# Mutating a nanobody against an ASCH domain-containing protein

Target, an ASCH domain-containing protein from Eubacteriales: MKALSLHPYWAMKFLIGEKSVECRSWKTSYRGDILICASAKKEVGCISGMGLLIGKLVDIVPFEKKHLADSCMDELPENPSYAWIFDDFRVIYPIPIKGKLSLFEVDVPLQILPDDITDEEISDIFNPLIVV

Starting nanobody (numbered sequentially along the chain): QVQLVESGGGSAQPGGSLRLSCAVSGSISNIKSAGWFRQAPGKQRELVARISSNGDYANYADSVKGRFTISRDNGWNTVYLQSNSLKPEDSAVYYCNVRRVPETTFVQRNYWGQGTQVTVSS

This is the structural model for those sequences.
Amino acid sequence: MKALSLHPYWAMKFLIGEKSVECRSWKTSYRGDILICASAKKEVGCISGMGLLIGKLVDIVPFEKKHLADSCMDELPENPSYAWIFDDFRVIYPIPIKGKLSLFEVDVPLQILPDDITDEEISDIFNPLIVV
Amino acid sequence: QVQLVESGGGSAQPGGSLRLSCAVSGSISNIKSAGWFRQAPGKQRELVARISSNGDYANYADSVKGRFTISRDNGWNTVYLQSNSLKPEDSAVYYCNVRRVPETTFVQRNYWGQGTQVTVSS
């Protein structure tokens, strides 16, 4: 599975459903599933050092004003900048991932949360991981 | 609980049109987006179109751009897919999807309908 490591702040924005666009200064011809990972940086209120969810990279286009809301950004980034458009998000049982620069490969079993998981079960899984 | 019920599928001739509808009921607060996916036999499920709550703009698969239009009502009670200039390769089961964050957790979740068959004769 290809993976992408983000600062925990931005990875958290994906996990809580506010973010579906990632901003990068580079692009790839790859389209498909990407494991979205929080980097090892400790940030209060975020999860660190974990793979959190799978998103499908469906398109990469030049970053425009219309992408600000879905990227959770307030201002247009410096050029060159590309909007990596994700969809089909599937939250997983969090798994420790040692992040690398750019798009990297992980070869670990991933378990998608079942469709019938309860909110209490989700809280029991994720709340202990939040940095205090 | 969110419930999604698709309708408007069926048979079409090449070049014809179908309008798919997705009735959304139950707990519809905090909807982030809605979309249509399709799956043909022996193929992986693919995104067809998605409409975001942010800015109400849509994204389309390249295979349907210019032919399909996604839309919604103001309350997220119904999501539509206007499917024009249909081709035999558009034949698939079409699924409605809603991405939502339940008020009782901070983690996003997907909700799916049962699907509606679209068959375009060859």

Every structure here, and every gain, loss or tie in binding, is a computational estimate and not a measurement.

## S52W

Nanobody S52, in CDR2, hydrogen-bonded to target D70. Replacing it with tryptophan gave a worse predicted binder than the starting baseline. W52 lay against target S20, but the D70 bond was gone and nanobody N54 left target A69. In this version of the loop, the new packing apparently did not cover those losses.

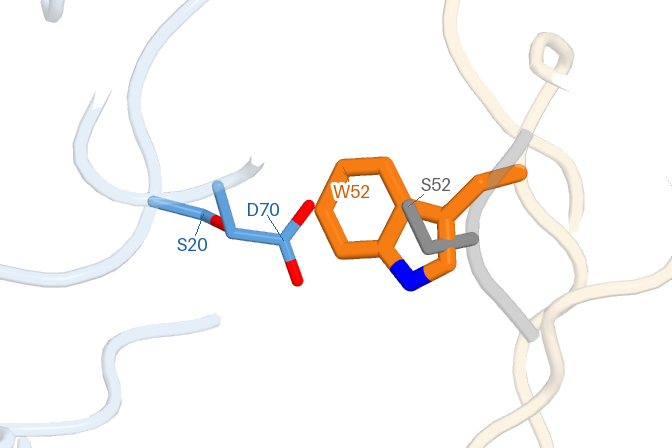
S52W beside target S20 and D70, with the old side chain gray, the new one orange and target residues blue. Throughout, dashed lines are the polar contacts of just the one model drawn; the description keeps to bonds found in a majority of the models.

## V107G

V107, in CDR3, nestled among target L15, V91, I122 and F126. The V107G substitution reduced predicted affinity. Glycine made only a backbone hydrogen bond with L15, and with no side chain it probably left this hydrophobic pocket unfilled.

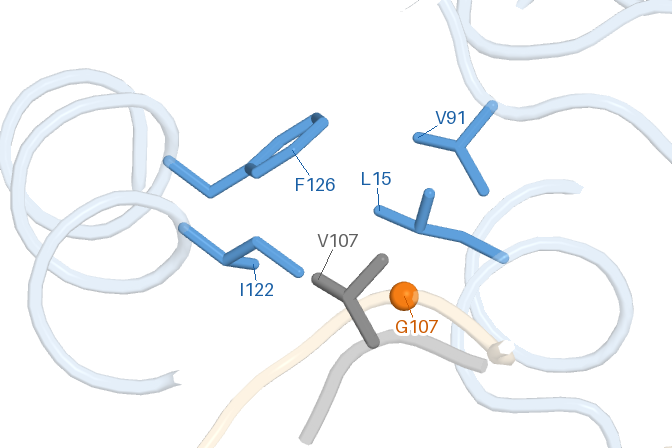
V107G with target L15, V91, I122 and F126.

## N59D

N59, in CDR2, only grazed target I85. After N59D, the modelled interface was about as stable as before, so the baseline stood. D59 found no lasting partner. Nanobody R50 lost its salt bridge to target D87 while CDR3 picked up contacts, changes that may have offset each other.

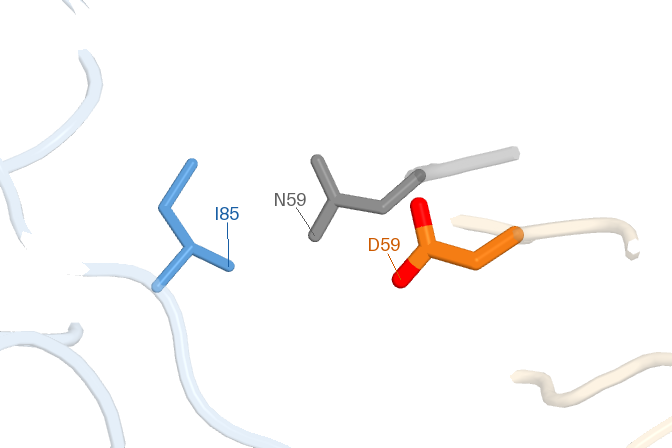
N59D near target I85.

## V107W/Q108L

V107 filled the hydrophobic pocket, while Q108 hydrogen-bonded to the backbone of target F14 and L15 and lay against G17 and F89. Mutating both gave a far worse predicted binder. The variant could not be placed reliably on the target. Tryptophan may be too large for the pocket, but its effect cannot be separated from the leucine's.

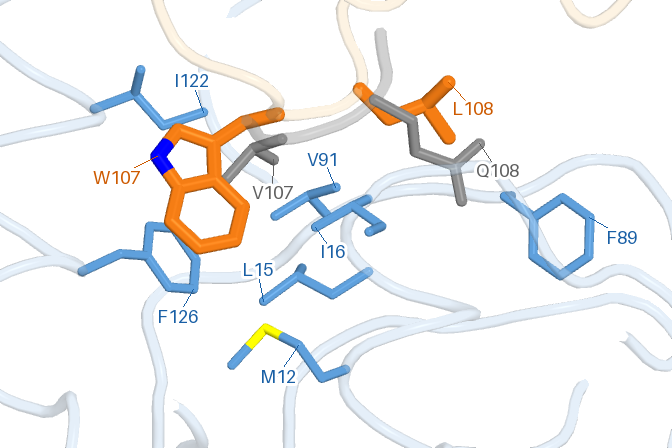
V107W/Q108L with target residues including L15, F89, V91, I122 and F126.

## R109H

R109, in CDR3, formed a salt bridge with target D119, hydrogen-bonded to the backbone of D115 and I117, and leaned on I122. Histidine here lowered computed affinity. H109 held on to D115 alone. Being shorter and mostly uncharged, it likely could not match arginine's reach across this acidic stretch.

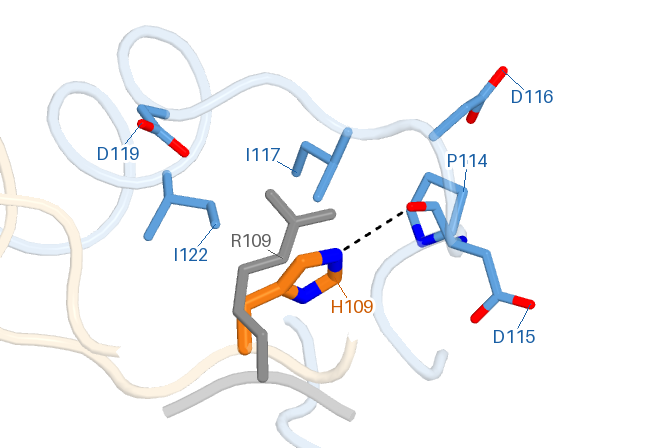
R109H with target residues including D115, I117, D119 and I122.

## N54H/Q108E

N54, in CDR2, touched target A69 and hydrogen-bonded to D70, and Q108 lay along target F14, L15, G17 and F89. The interface after N54H/Q108E was predicted to be less stable. H54 added hydrogen bonds to target E18 and the A69 backbone, whereas E108 lost F14 and F89. Putting a charge in largely nonpolar surroundings may have been the cost, though neither mutation was tried alone.

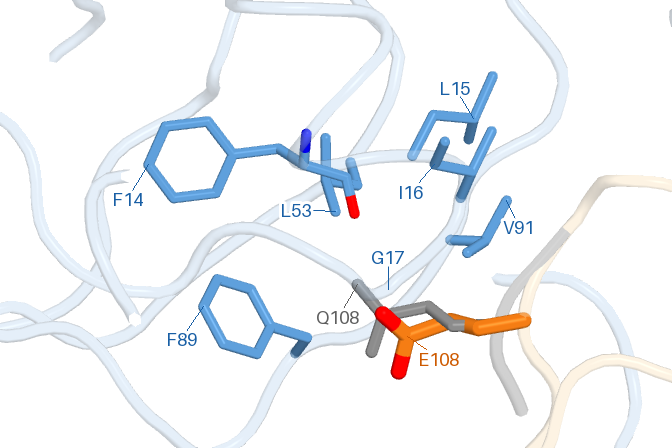
Q108E with target residues including F14, L15, G17 and F89.

## Y57N/V107I/R109V

Y57, in CDR2, hydrogen-bonded to target D70, V107 occupied the pocket, and R109 gripped target D115, I117 and D119. The triple mutant was a much worse binder by prediction, with no trustworthy binding pose. Valine cannot make arginine's polar contacts, which is one plausible cause, but the other mutations may share the blame.

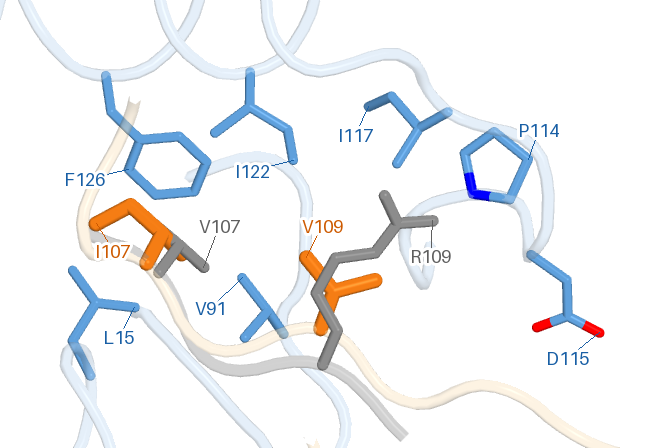
V107I/R109V with target residues including L15, V91, D115, I117, I122 and F126.

## Q108M

Q108 hydrogen-bonded to the target F14 backbone, paired backbone to backbone with L15, and touched G17 and F89. The Q108M substitution enhanced predicted affinity and became the baseline. Methionine gave up the F14 bond, kept the rest and reached target V91. A flexible, nonpolar chain seems to suit this spot, enough that the variant came out ahead even though nanobody S52 and N54 lost their bonds to target D70.

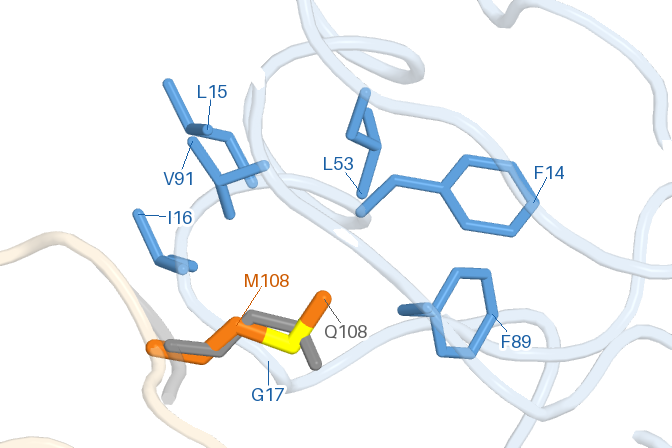
Q108M with target residues including F14, L15, G17, F89 and V91.

## G55S/V101T

G55, in CDR2, had no stable target contact, and V101, in CDR3, just brushed target I16. With G55S/V101T the modelled interface was more stable, and both mutations were carried forward. T101 hydrogen-bonded to the I16 backbone, S55 lightly touched target A69, and nanobody S52 regained target D70. Threonine offers a hydroxyl on a valine-sized frame, an appealing explanation, although the gain belongs to the pair.

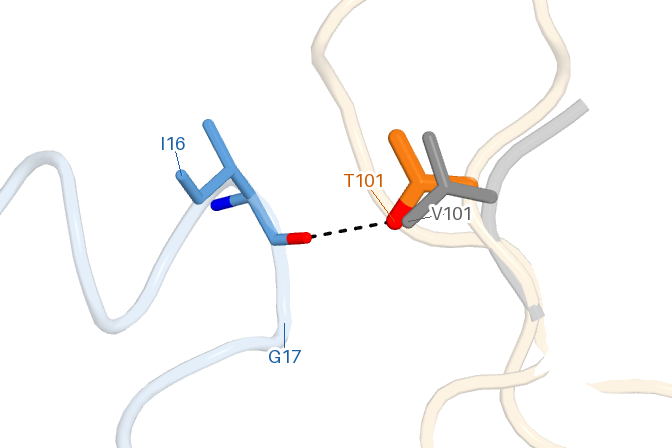
V101T beside target I16 and G17.

## R99I

In this baseline R99, in CDR3, formed a salt bridge with target D87 and rested on F89. Isoleucine in its place gave a better predicted binder and was kept. I99 made only slight contact with F89, so its own contacts do not explain the gain. Arginine may have cost more to desolvate than its salt bridge repaid.

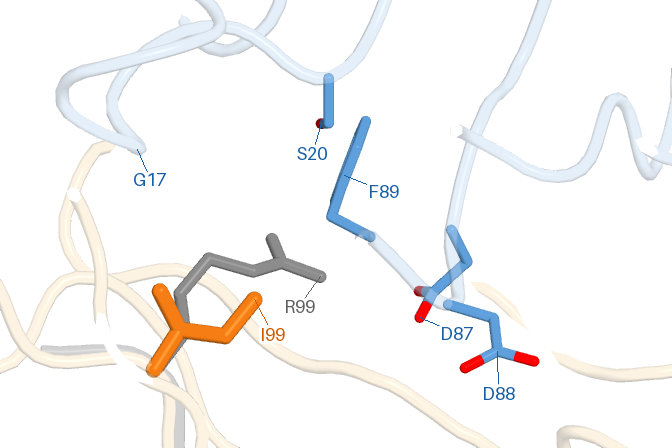
R99I with target residues including D87, D88 and F89.

## T101M/F106R

T101 hydrogen-bonded to the target I16 backbone, and F106, in CDR3, sat against target M12, L15, F126 and I130. The T101M/F106R substitutions were roughly neutral for predicted affinity and were not adopted. M101 packed against I16, which R106 only skimmed. The contacts do not readily explain why losing so much aromatic packing cost so little, though the methionine may have compensated.

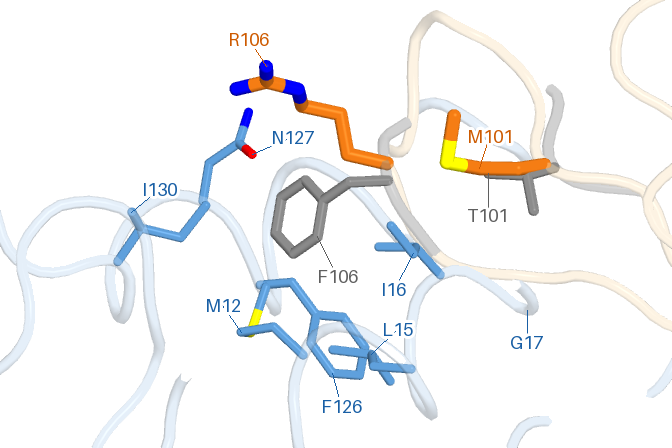
T101M/F106R with target residues including M12, L15, I16, F126 and I130.

## R50H/F106Y/N110W

R50, in CDR2, was salt-bridged to target D87, F106 covered its hydrophobic patch, and N110, in CDR3, hydrogen-bonded to the target F89 backbone. After these mutations the interface was predicted to be far less stable. No dependable pose emerged. Losing the salt bridge or crowding position 110 could each have contributed, and the tyrosine cannot be judged separately.

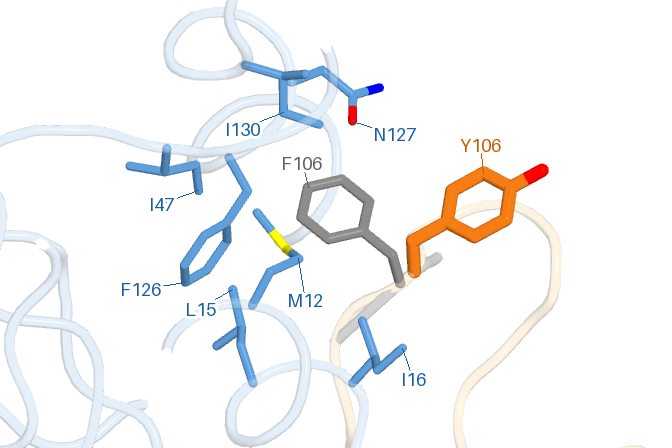
F106Y with target residues including M12, L15, F126 and I130.

## K32G/S52T/N54D

K32, in CDR1, touched target G17 and formed a salt bridge with E18. S52 hydrogen-bonded to target D70, while N54 bonded to the E18 backbone and touched A69. Changing all three gave a far worse predicted binder. G32 and D54 had no lasting contacts, and T52 scarcely reached D70. Removing a positive charge and adding a negative one probably suited this acidic region poorly.

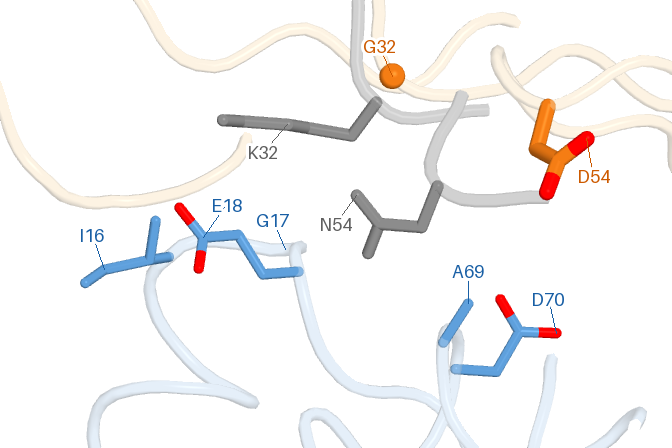
K32G/N54D with target residues including G17, E18, A69 and D70.

## K32E/N54S/Y57P

K32 and N54 both engaged target E18, and Y57 now rested on target K66. These substitutions sharply reduced computed affinity. E32 only grazed target I16, G17 and E18, while S54 and P57 had no steady partners. Nanobody F37, L47 and R50 also lost packing against target D87 and D88. Repulsion between E32 and E18 is a likely contributor, and proline may have distorted CDR2.

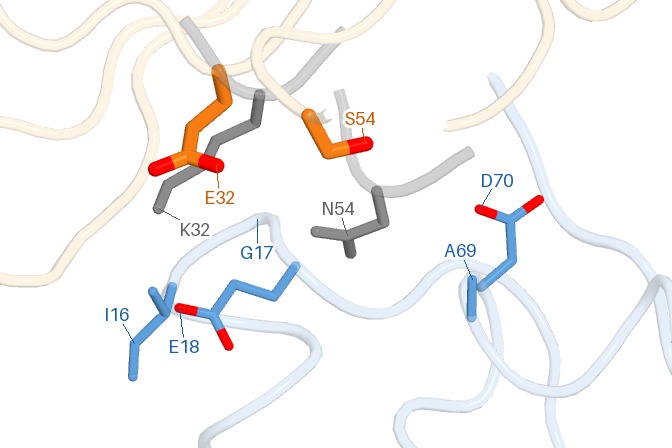
K32E/N54S with target residues including G17, E18, A69 and D70.

## S52D/V107A

S52 hydrogen-bonded to target D70, and V107 contacted target L15, V91, I122 and F126. The modelled interface after S52D/V107A was less stable. D52 put a negative charge next to D70, and A107 reached only L15 and F126. Repulsion and an underfilled pocket could both have hurt.

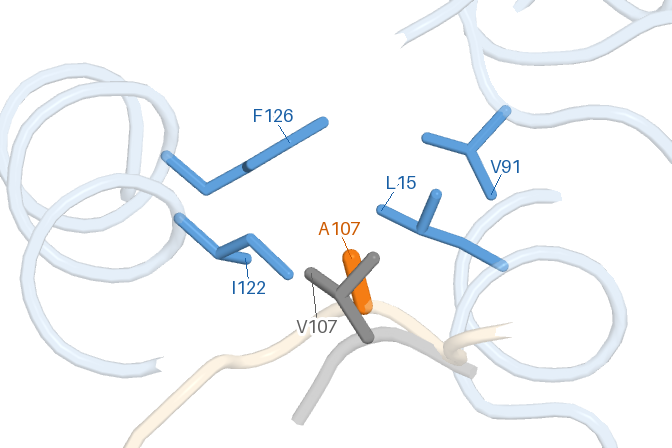
V107A with target L15, V91, I122 and F126.

## V107H

V107 sat in its pocket between target L15, V91, I122 and F126. Histidine there made a worse predicted binder. H107 touched the same residues and target L113 as well, so simply filling the space was not enough. Burying a polar ring among nonpolar side chains probably carried a penalty.

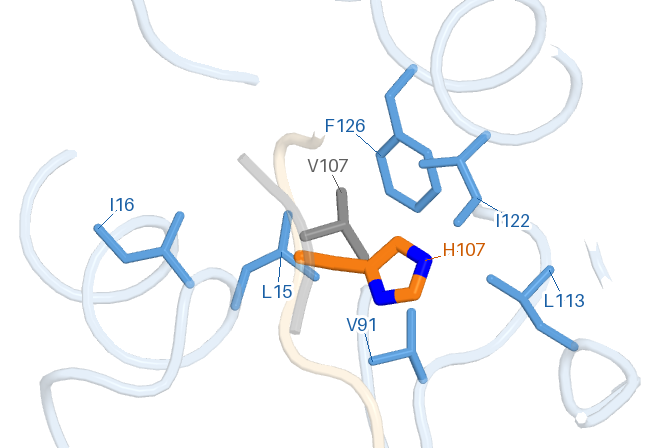
V107H with target residues including L15, V91, L113, I122 and F126.

## Y57I

Y57 lay against target K66. The Y57I substitution left predicted affinity about the same, and the baseline kept its tyrosine. I57 made the same contact, suggesting that an aliphatic side chain can meet lysine's hydrocarbon stem about as well as a ring can.

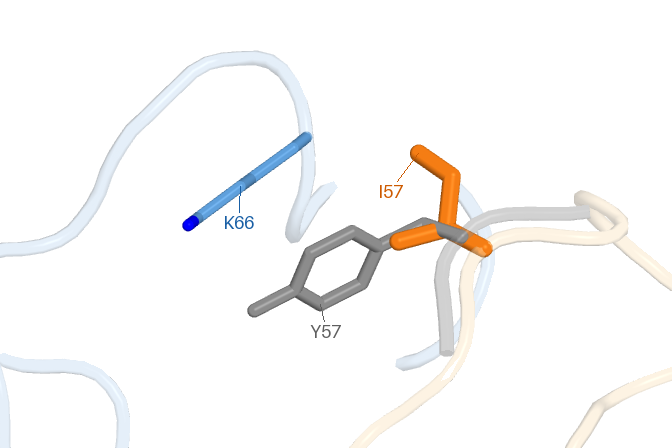
Y57I beside target K66.

## S33G/S52W/Y57L

S33, in CDR1, had no regular target contact, S52 hydrogen-bonded to target D70, and Y57 leaned on target K66. The interface after S33G/S52W/Y57L was predicted to be more stable, and this became the baseline. W52 hydrogen-bonded to target S20 and packed against S20, D70 and F89. Nanobody S55 now hydrogen-bonded to D70, L57 stayed on K66, and G33 remained out of contact.

S52W alone had weakened predicted binding in the starting design. Here the smaller residues at 33, 57 and 99 may have made room for the ring, while S55 took over the bond to D70. No variant separated these effects.

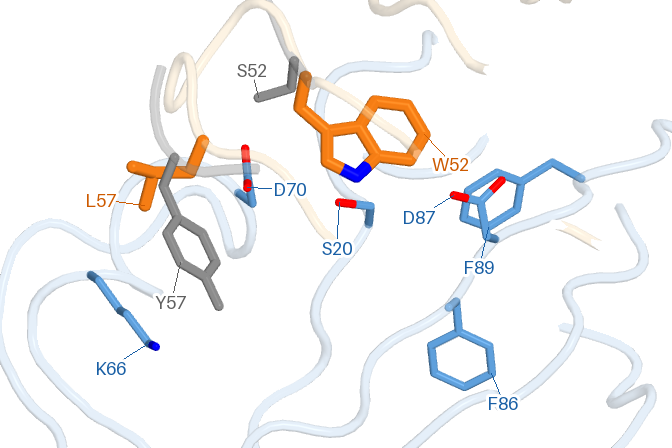
S52W/Y57L with target residues including S20, K66, D70 and F89.

## The final design

The best design overall carried S33G/S52W/G55S/Y57L/R99I/V101T/Q108M. It had a confidently modelled interface and was predicted to bind far better than the starting nanobody.

Final sequence: QVQLVESGGGSAQPGGSLRLSCAVSGSISNIKGAGWFRQAPGKQRELVARIWSNSDLANYADSVKGRFTISRDNGWNTVYLQSNSLKPEDSAVYYCNVIRTPETTFVMRNYWGQGTQVTVSS

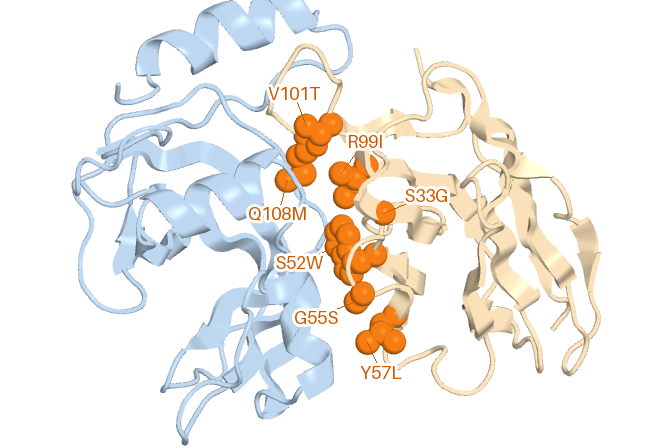
The whole final complex, with the target pale blue, the nanobody pale orange and side chains that differ from the start as orange spheres.

## What this target wants from a binder

The predictions favor a CDR3 that combines hydrophobic packing with bonds to the target backbone. Nanobody position 107 did best with valine in the pocket of target L15, V91, I122 and F126. Position 108 preferred methionine to glutamine beside target G17 and F89, and 109 favored arginine for target D115, I117 and D119. Isoleucine beat arginine at 99 despite the lost salt bridge. Nanobody T101 and N110 supplied backbone bonds and F106 covered a hydrophobic patch, though T101 and F106 could be replaced together at little predicted cost.

Elsewhere, the favored design met the target's acids with basic residues: nanobody K32 at target E18, R50 at D87 and framework R45 at D88. Nanobody N54 and S55 provided uncharged hydrogen bonds around target E18 and D70. Position 57 accepted tyrosine, isoleucine or leucine against target K66, while tryptophan at 52 was favored only alongside other mutations.

The predictions argue against emptying the pocket at 107 or putting a polar ring in it, and against shortening R109. They also discourage acidic side chains at nanobody positions 32, 52, 54 and 108, although each of those appeared only in combination with other mutations.